# A nanobody against an archaeal FlaD/E domain

The surface this nanobody covers is mostly helical, with a short stretch of loop at one edge, and mixes aromatic and aliphatic side chains with charged and polar ones. It belongs to an archaeal flagella FlaD/E domain-containing protein from Halobacteria.

Target sequence: MSAEGEDRDARIEALGDRAREERERFDPPSDPDERALSYLREGLWPVLAVYIEARSSGERLSRAEHAALEDALNEWLELYALCYGVGIDSEFSVRETAELFVETHNIRDTAQLLTHVPARR

Starting nanobody: EVQLVESGGGLVQAGGSLRLSCAASGSLFGLGDMRWYRQAPGKQRELVASITSDGSADYVDSVKGRFTISRDNAENTLYLQMNSLKPEDTAVYYCWDEWASYIFGEYWGQGTQVTVSS

Predicted structure:
Amino acid sequence: MSAEGEDRDARIEALGDRAREERERFDPPSDPDERALSYLREGLWPVLAVYIEARSSGERLSRAEHAALEDALNEWLELYALCYGVGIDSEFSVRETAELFVETHNIRDTAQLLTHVPARR
Amino acid sequence: EVQLVESGGGLVQAGGSLRLSCAASGSLFGLGDMRWYRQAPGKQRELVASITSDGSADYVDSVKGRFTISRDNAENTLYLQMNSLKPEDTAVYYCWDEWASYIFGEYWGQGTQVTVSS
């Protein structure tokens, strides 16, 4: 019974682990926009998807799950900024990030608005 | 990676039927609205049918009663059952996903060609 259950905690943990592994191997990209967008689509979005799915189904995230999601979210945003050569100390909440994403209808605009990276023209 | 891949098109005689499929990959399926659009040669892409995340369907007048949109969240697939096909239904058919648009912007696959001969 328990061995067949969906394990959301493992999914969240993997997202954080992937971000930390990517950080350890980080090499400045020749095309910052392409790499940054891939981090948003493959890192930031899956974190937001877990949060949004839980909220839309009425499920409660545990305190540990919520903290792990926020850790993963901020690691992916820091990686996003590093693509442009910018180090940030990212401390955004998953709730506020998800709300901004819903408002902008655009994952790239969300990241830029939160981080101010790259600088607006 | 998120992909929307249309299939099921072909050549049929007027009065015939086809079932189109759109396979969706990634974590987007089931979260938002999905739609079928079509584009005939020399014309603008137009909405054909839409379905909400909870299964409520809507259709343009020209296809009501002939086409049925449906979704299978377990298989991550969107369908369009097209009956009583007419030559004016000839077009390339595209699926669309609300959350894909949020992540990738305007996003269209290759589509699937439907050709209805008289």

Every structure and outcome here is a computed prediction, untested by experiment. Residues are numbered sequentially along each chain, without an antibody numbering scheme.

At the start, the binder's CDR1 loop sets Leu28 against target Trp45 and Leu31 against target Glu53. In CDR3, Trp99 meets target Trp45, Ile52 and Phe101, while Tyr102, Ile103 and Phe104 cover a patch running from target His105 to Arg41. All replacements are in the binder, and each variant is compared with the working design, the best so far.

## Variant 1: leucine 31 to glutamate, tyrosine 102 to asparagine, isoleucine 103 to tyrosine

The predicted effect is negative. Leu31 lay against target Glu53, Tyr102 against Phe101 and His105, and Ile103 against Arg41 and Trp45; now the binder cannot be placed reliably. A glutamate might repel Glu53, but any of the three replacements could be responsible.

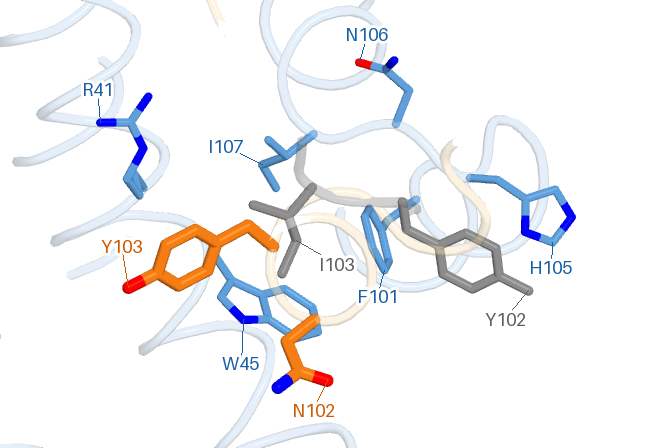
Positions 102 and 103 near target Arg41, Trp45, Phe101 and His105, with old side chains gray, new ones orange and target residues blue. In every panel, a dashed line is a polar contact in that particular model; the discussion ignores those that don't recur across predictions.

## Variant 2: serine 27 to valine, tyrosine 102 to aspartate

This pair also has a negative predicted effect, and its position on the target is uncertain. Ser27 in CDR1 only grazed target Arg11, Ala49 and Glu53. Tyr102 offered a broad ring to Phe101 and His105, so its loss is the likelier cause.

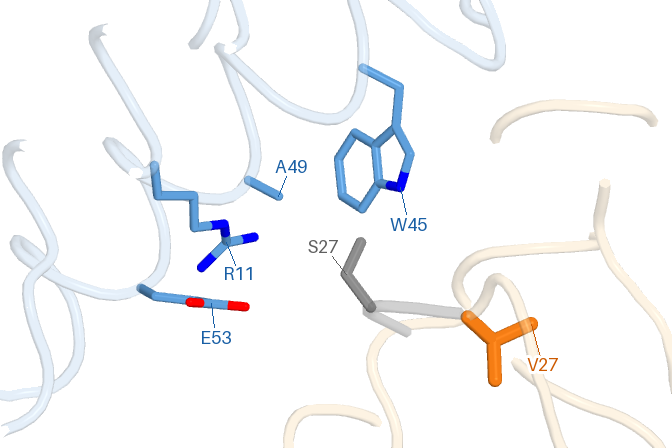
Serine 27 to valine, superimposed on the earlier pose, near target Arg11, Trp45, Ala49 and Glu53.

## Variant 3: glycine 30 to arginine

The predicted effect is positive, and the variant becomes the working design. Neither residue at this CDR1 position touches the target consistently, so contacts do not explain the gain. Arginine may restrain the loop or complement the target's overall negative charge.

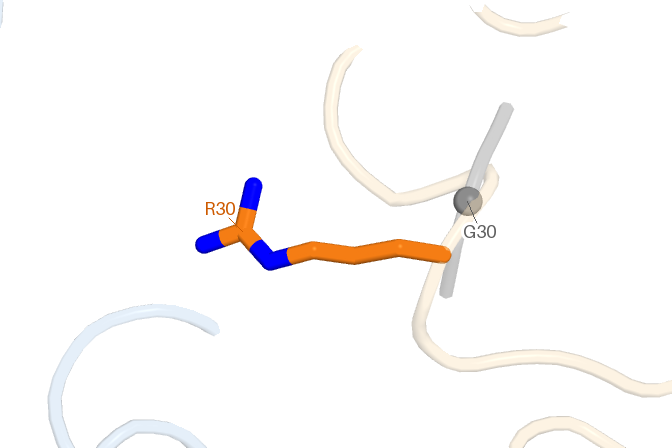
Glycine 30 to arginine, with no target residue close enough to draw.

## Variant 4: leucine 31 to isoleucine, phenylalanine 104 to glutamine

Together these have a positive predicted effect, and both are kept. Ile31 retains leucine's contact with target Ser56 but leaves Glu53, and Gln104 lies against Arg41 as phenylalanine did.

Elsewhere, binder Leu28 reaches target Ile52, the Gly26 backbone hydrogen-bonds to Trp45, and Glu1 forms a backbone hydrogen bond with Arg41. The binder seems to settle more closely, though neither replacement can be credited alone.

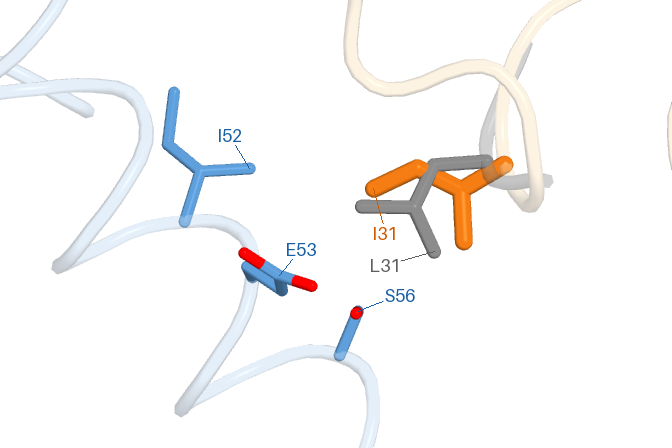
Leucine 31 to isoleucine beside target Ile52, Glu53 and Ser56.

## Variant 5: leucine 28 to valine, glutamine 104 to arginine

The predicted effect is strongly negative, and no dependable pose emerges. Leu28 spanned target Trp45, Ala49, Ile52 and Glu53, which the shorter valine may be unable to do. Arg104 would also bring a positive charge up to target Arg41.

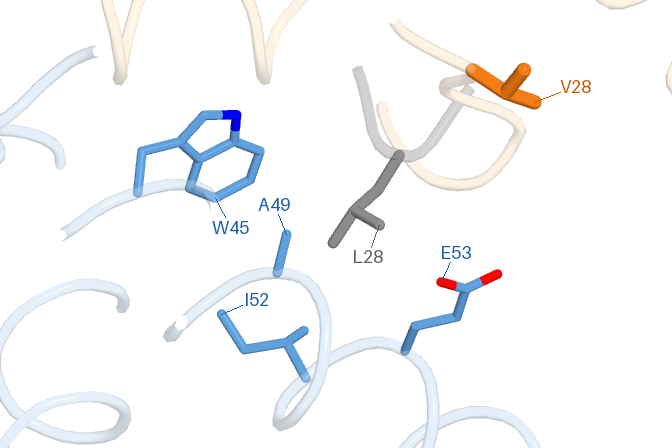
Leucine 28 to valine, overlaid on the earlier pose, with target Trp45, Ala49, Ile52 and Glu53.

## Variant 6: tryptophan 99 to isoleucine, tyrosine 102 to leucine, isoleucine 103 to leucine

A large negative effect is predicted, with the binder's placement unresolved. Trp99 bridged target Trp45, Ile52 and Phe101; Tyr102 covered Phe101 and His105; Ile103 fitted among Arg41, Trp45, Phe101 and Ile107. All the new side chains are hydrophobic, which suggests that size and shape matter as well.

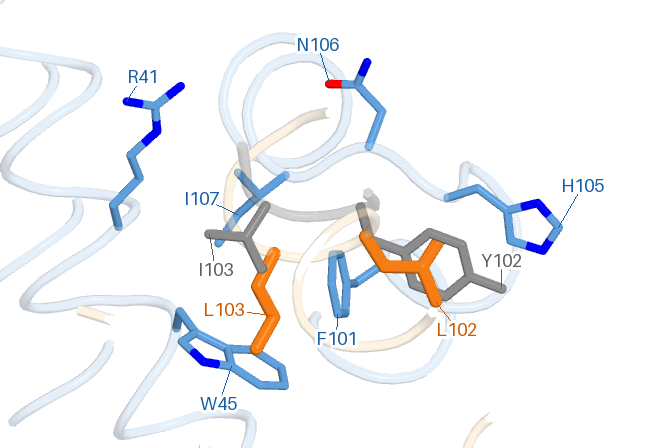
Leucines at 102 and 103, laid onto the earlier pose, near target Arg41, Trp45, Phe101 and His105.

## Variant 7: alanine 57 to threonine, glutamine 104 to leucine

Here the predicted effect is positive, and both replacements enter the working design. Position 57, in CDR2, makes no lasting target contact before or after. Leu104 still rests on target Arg41, plausibly along its hydrocarbon stem, and adds a backbone hydrogen bond to it.

Binder Glu1 loses its hydrogen bond with Arg41 but also escapes the like charge of target Glu42, which may contribute.

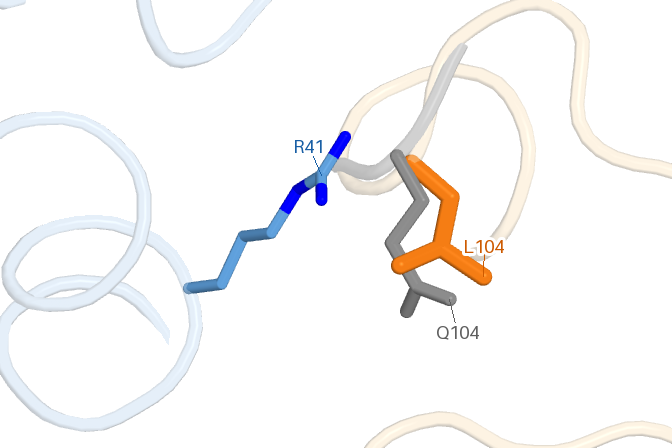
Glutamine 104 to leucine beside target Arg41.

## Variant 8: tyrosine 102 to aspartate

On its own, this replacement has a strongly negative predicted effect. Tyrosine lay on target Phe101 and His105 while its backbone hydrogen-bonded to that of Ile107; with aspartate, no reliable complex is modelled. A small, charged side chain probably covers this aromatic patch poorly.

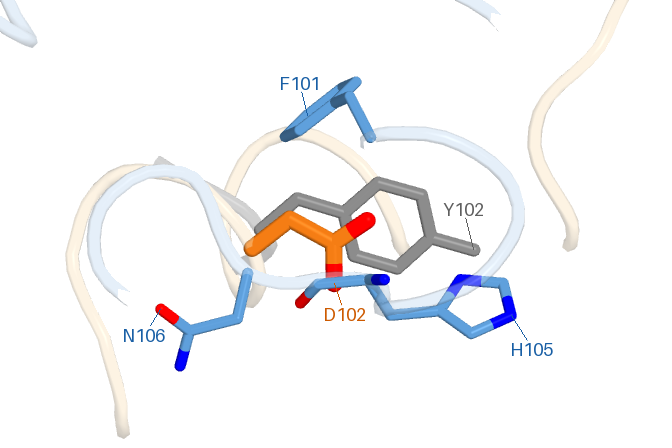
Tyrosine 102 to aspartate near target Phe101, His105 and Asn106.

## Variant 9: methionine 34 to leucine, glutamate 98 to arginine, glutamate 106 to aspartate

The predicted effect is positive, so all three are carried forward. Positions 34 in CDR1 and 106 in CDR3 remain without stable target contacts, and Arg98 only brushes target Val102. So small a change at the interface hardly explains the result; loop shape or overall charge may be involved.

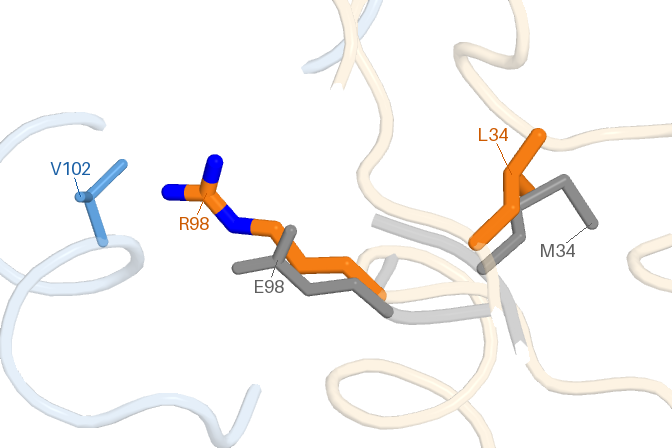
Glutamate 98 to arginine and methionine 34 to leucine, with target Val102.

## Variant 10: isoleucine 103 to leucine, leucine 104 to valine

Although chemically conservative, these have a large negative predicted effect. Leu103 keeps its backbone hydrogen bond to target Arg41 and still meets Trp45, Phe101 and Ile107, but no longer packs against Arg41. Val104 touches Arg41 without the backbone hydrogen bond, and binder Trp99 loses target Val102. Altered branching may loosen the loop's fit.

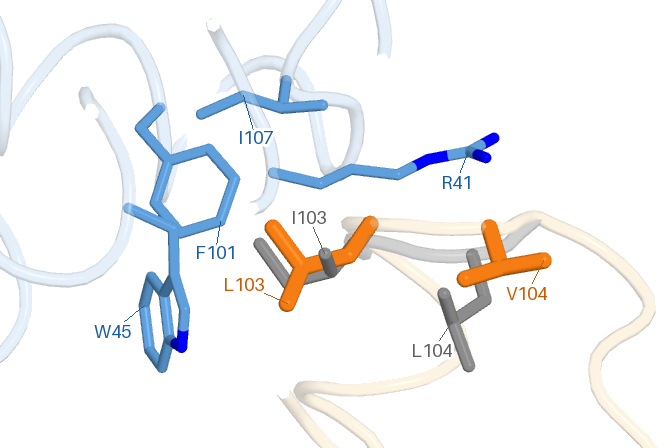
Leucine at 103 and valine at 104 among target Arg41, Trp45, Phe101 and Ile107.

## Variant 11: glycine 26 to histidine, tyrosine 102 to glutamate

The predicted effect is markedly negative, leaving the binding position in doubt. The Gly26 backbone hydrogen-bonded to target Trp45, an approach that a side chain could disturb. Glutamate, like aspartate, also substitutes a charge for the ring that covered target Phe101 and His105.

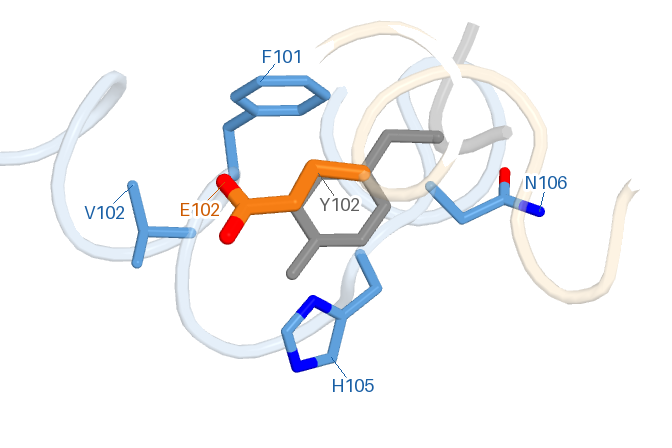
Tyrosine 102 to glutamate near target Phe101, Val102, His105 and Asn106.

## Variant 12: leucine 28 to phenylalanine, tyrosine 102 to isoleucine, isoleucine 103 to methionine

For this combination the predicted effect is strongly negative, and no pose can be trusted. It reshapes Leu28 on the target helix bearing Trp45, Tyr102 beside His105, and Ile103 between Arg41 and Phe101. Nonpolar character again seems insufficient, though the individual contributions cannot be separated.

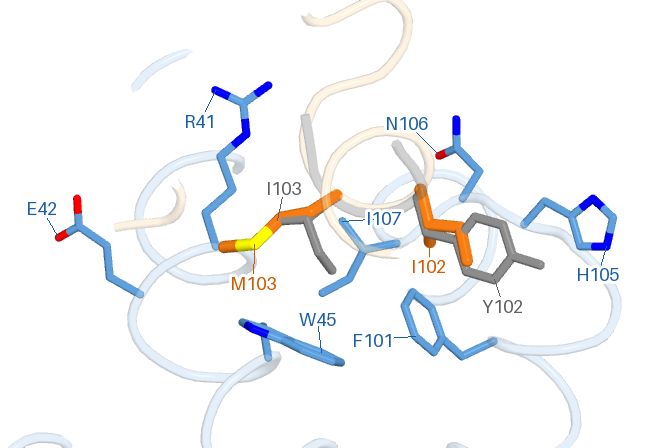
Isoleucine at 102 and methionine at 103, superimposed on the earlier pose, near target Arg41, Trp45, Phe101 and His105.

## Variant 13: isoleucine 31 to phenylalanine, tyrosine 102 to phenylalanine

The predicted effect is negative by a wide margin. Phe31 still touches target Ser56, and Phe102 preserves tyrosine's contacts with Phe101, His105 and Ile107. The losses fall elsewhere: the bond from binder Gly26 to target Trp45, and the contact of binder Trp99 with target Val102. Extra bulk at 31 may shift the binder, or the tyrosine hydroxyl may matter.

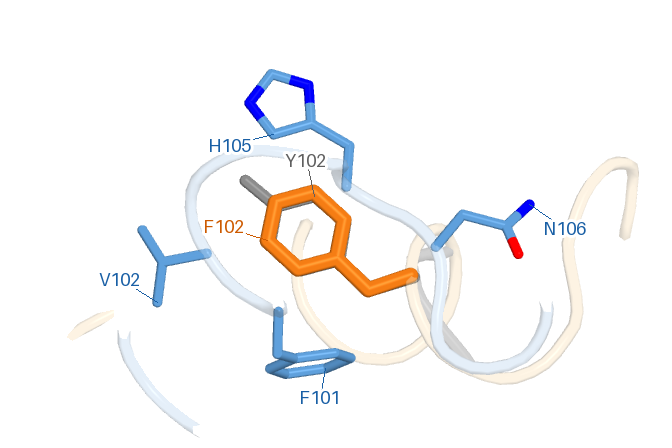
Tyrosine 102 to phenylalanine near target Phe101, Val102, His105 and Asn106.

## Variant 14: tyrosine 102 to asparagine

This single replacement has a large negative predicted effect. Where tyrosine rested on target Phe101 and His105, asparagine yields no well-defined arrangement. Because asparagine is neutral, charge alone is unlikely to explain aspartate's result; both lack the ring's broad surface.

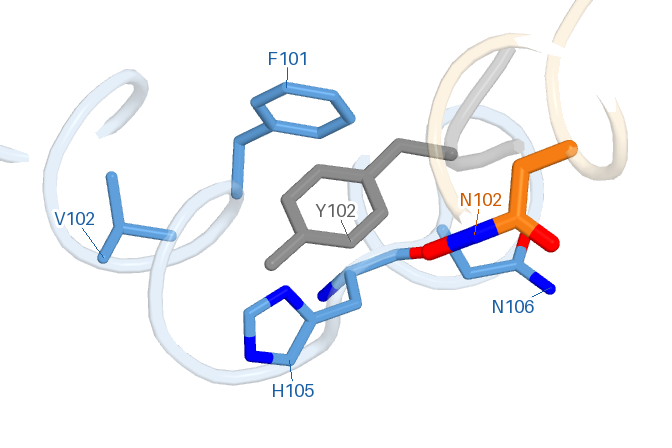
Tyrosine 102 to asparagine near target Phe101, Val102, His105 and Asn106.

## Variant 15: arginine 30 to lysine, arginine 98 to tryptophan

The predicted effect is sharply negative, and the model cannot settle on a placement. In the working design, Arg30 only skims target Glu53, Ser56 and Ser57, and Arg98 skims Val102. Such light contacts do not account for the loss, although a tryptophan might crowd CDR3.

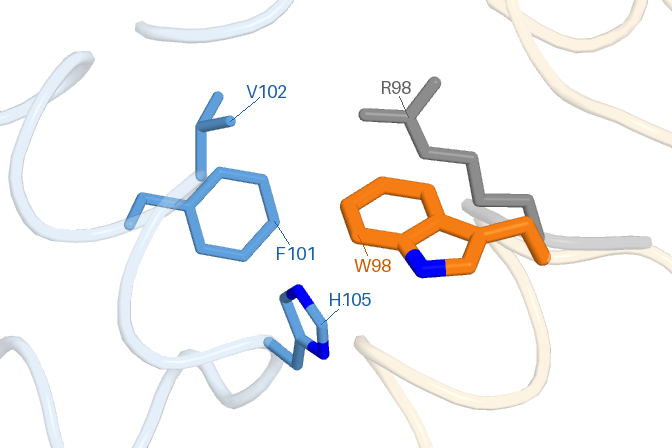
Arginine 98 to tryptophan, overlaid on the earlier pose, near target Phe101, Val102 and His105.

## Variant 16: glycine 26 to methionine, leucine 104 to glutamate

These replacements produce a strongly negative predicted effect. Glu104 forms a salt bridge with target Arg41, Met26 lies against Trp45, and binder Ile31 reaches Ile52. However, both replaced positions lose their backbone hydrogen bonds to the target. The new contacts apparently do not compensate, and an exposed salt bridge often gains little because it competes with water.

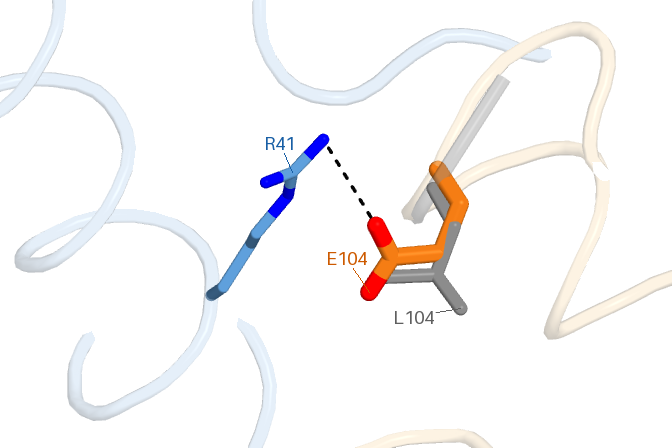
Leucine 104 to glutamate beside target Arg41.

## Variant 17: tyrosine 102 to aspartate, leucine 104 to tyrosine

Again the predicted effect is strongly negative. This time Asp102 is placed against target Phe101 and His105, keeps the backbone bond with Ile107 and adds a hydrogen bond to His105. Tyr104 touches Arg41 but lacks leucine's backbone bond, and binder Gly26 loses its bond to Trp45. Aspartate can thus occupy the site, but its polar contact does not appear to offset the losses.

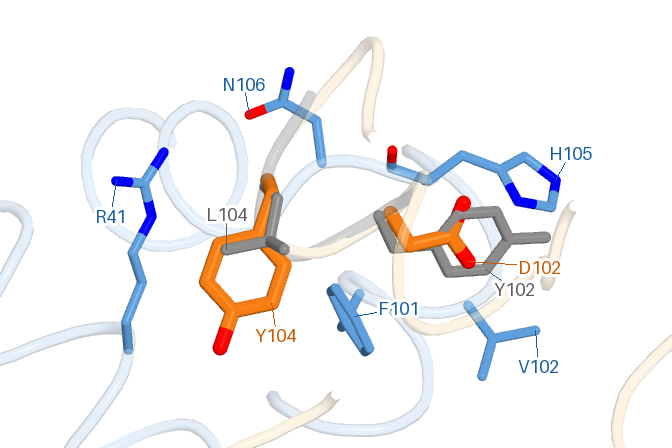
Aspartate at 102 and tyrosine at 104, with target Arg41, Phe101 and His105.

## Variant 18: isoleucine 103 to phenylalanine

The predicted effect of this lone replacement is large and negative. Ile103 nestled among target Arg41, Trp45, Phe101 and Ile107, with a backbone hydrogen bond to Arg41; with phenylalanine, the binder has no assured position. The rigid ring is probably too large or wrongly shaped for that space.

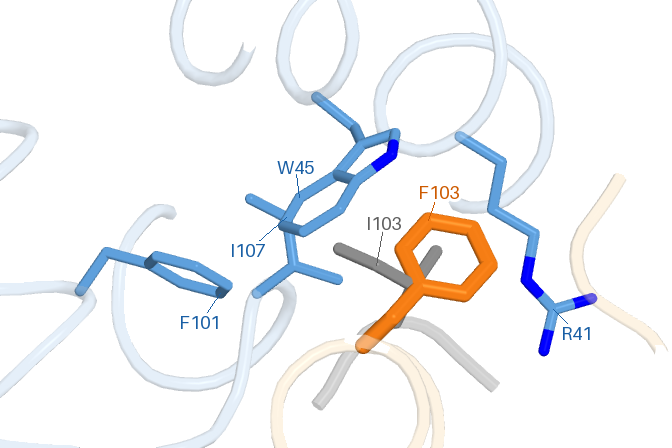
Isoleucine 103 to phenylalanine among target Arg41, Trp45, Phe101 and Ile107.

## The resulting design

The best design overall is variant 9, which is predicted to be far better than the start and has a confidently modelled interface. It carries Arg30, Ile31, Leu34, Thr57, Arg98, Leu104 and Asp106.

Final nanobody: EVQLVESGGGLVQAGGSLRLSCAASGSLFRIGDLRWYRQAPGKQRELVASITSDGSTDYVDSVKGRFTISRDNAENTLYLQMNSLKPEDTAVYYCWDRWASYILGDYWGQGTQVTVSS

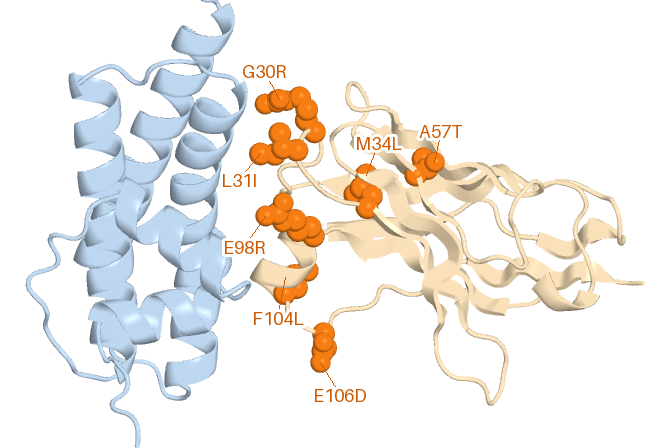
The whole final complex, with the target pale blue, the binder pale orange and side chains that differ from the start as orange spheres.

## What this target wants from a binder

The predictions favor closely fitted, largely nonpolar coverage of target Trp45 and Phe101, bordered by backbone hydrogen bonds. The clearest preferences are in CDR3: tyrosine at binder position 102, against target Phe101 and His105, and isoleucine at 103, among Arg41, Trp45, Phe101 and Ile107.

On evidence from combined replacements only, they also favor tryptophan at 99 to bridge the hydrophobic patch, leucine at 28 along the helix, isoleucine at 31 by target Ser56, and leucine at 104 and glycine at 26, whose backbones bond to target Arg41 and Trp45, respectively. Arginine at 30 helps with little direct contact.

The predictions disfavor small polar or acidic side chains at 102 and an aromatic ring at 103. They also argue against assuming that hydrophobic residues are interchangeable, or that a new salt bridge or side-chain hydrogen bond will repay the loss of backbone bonds.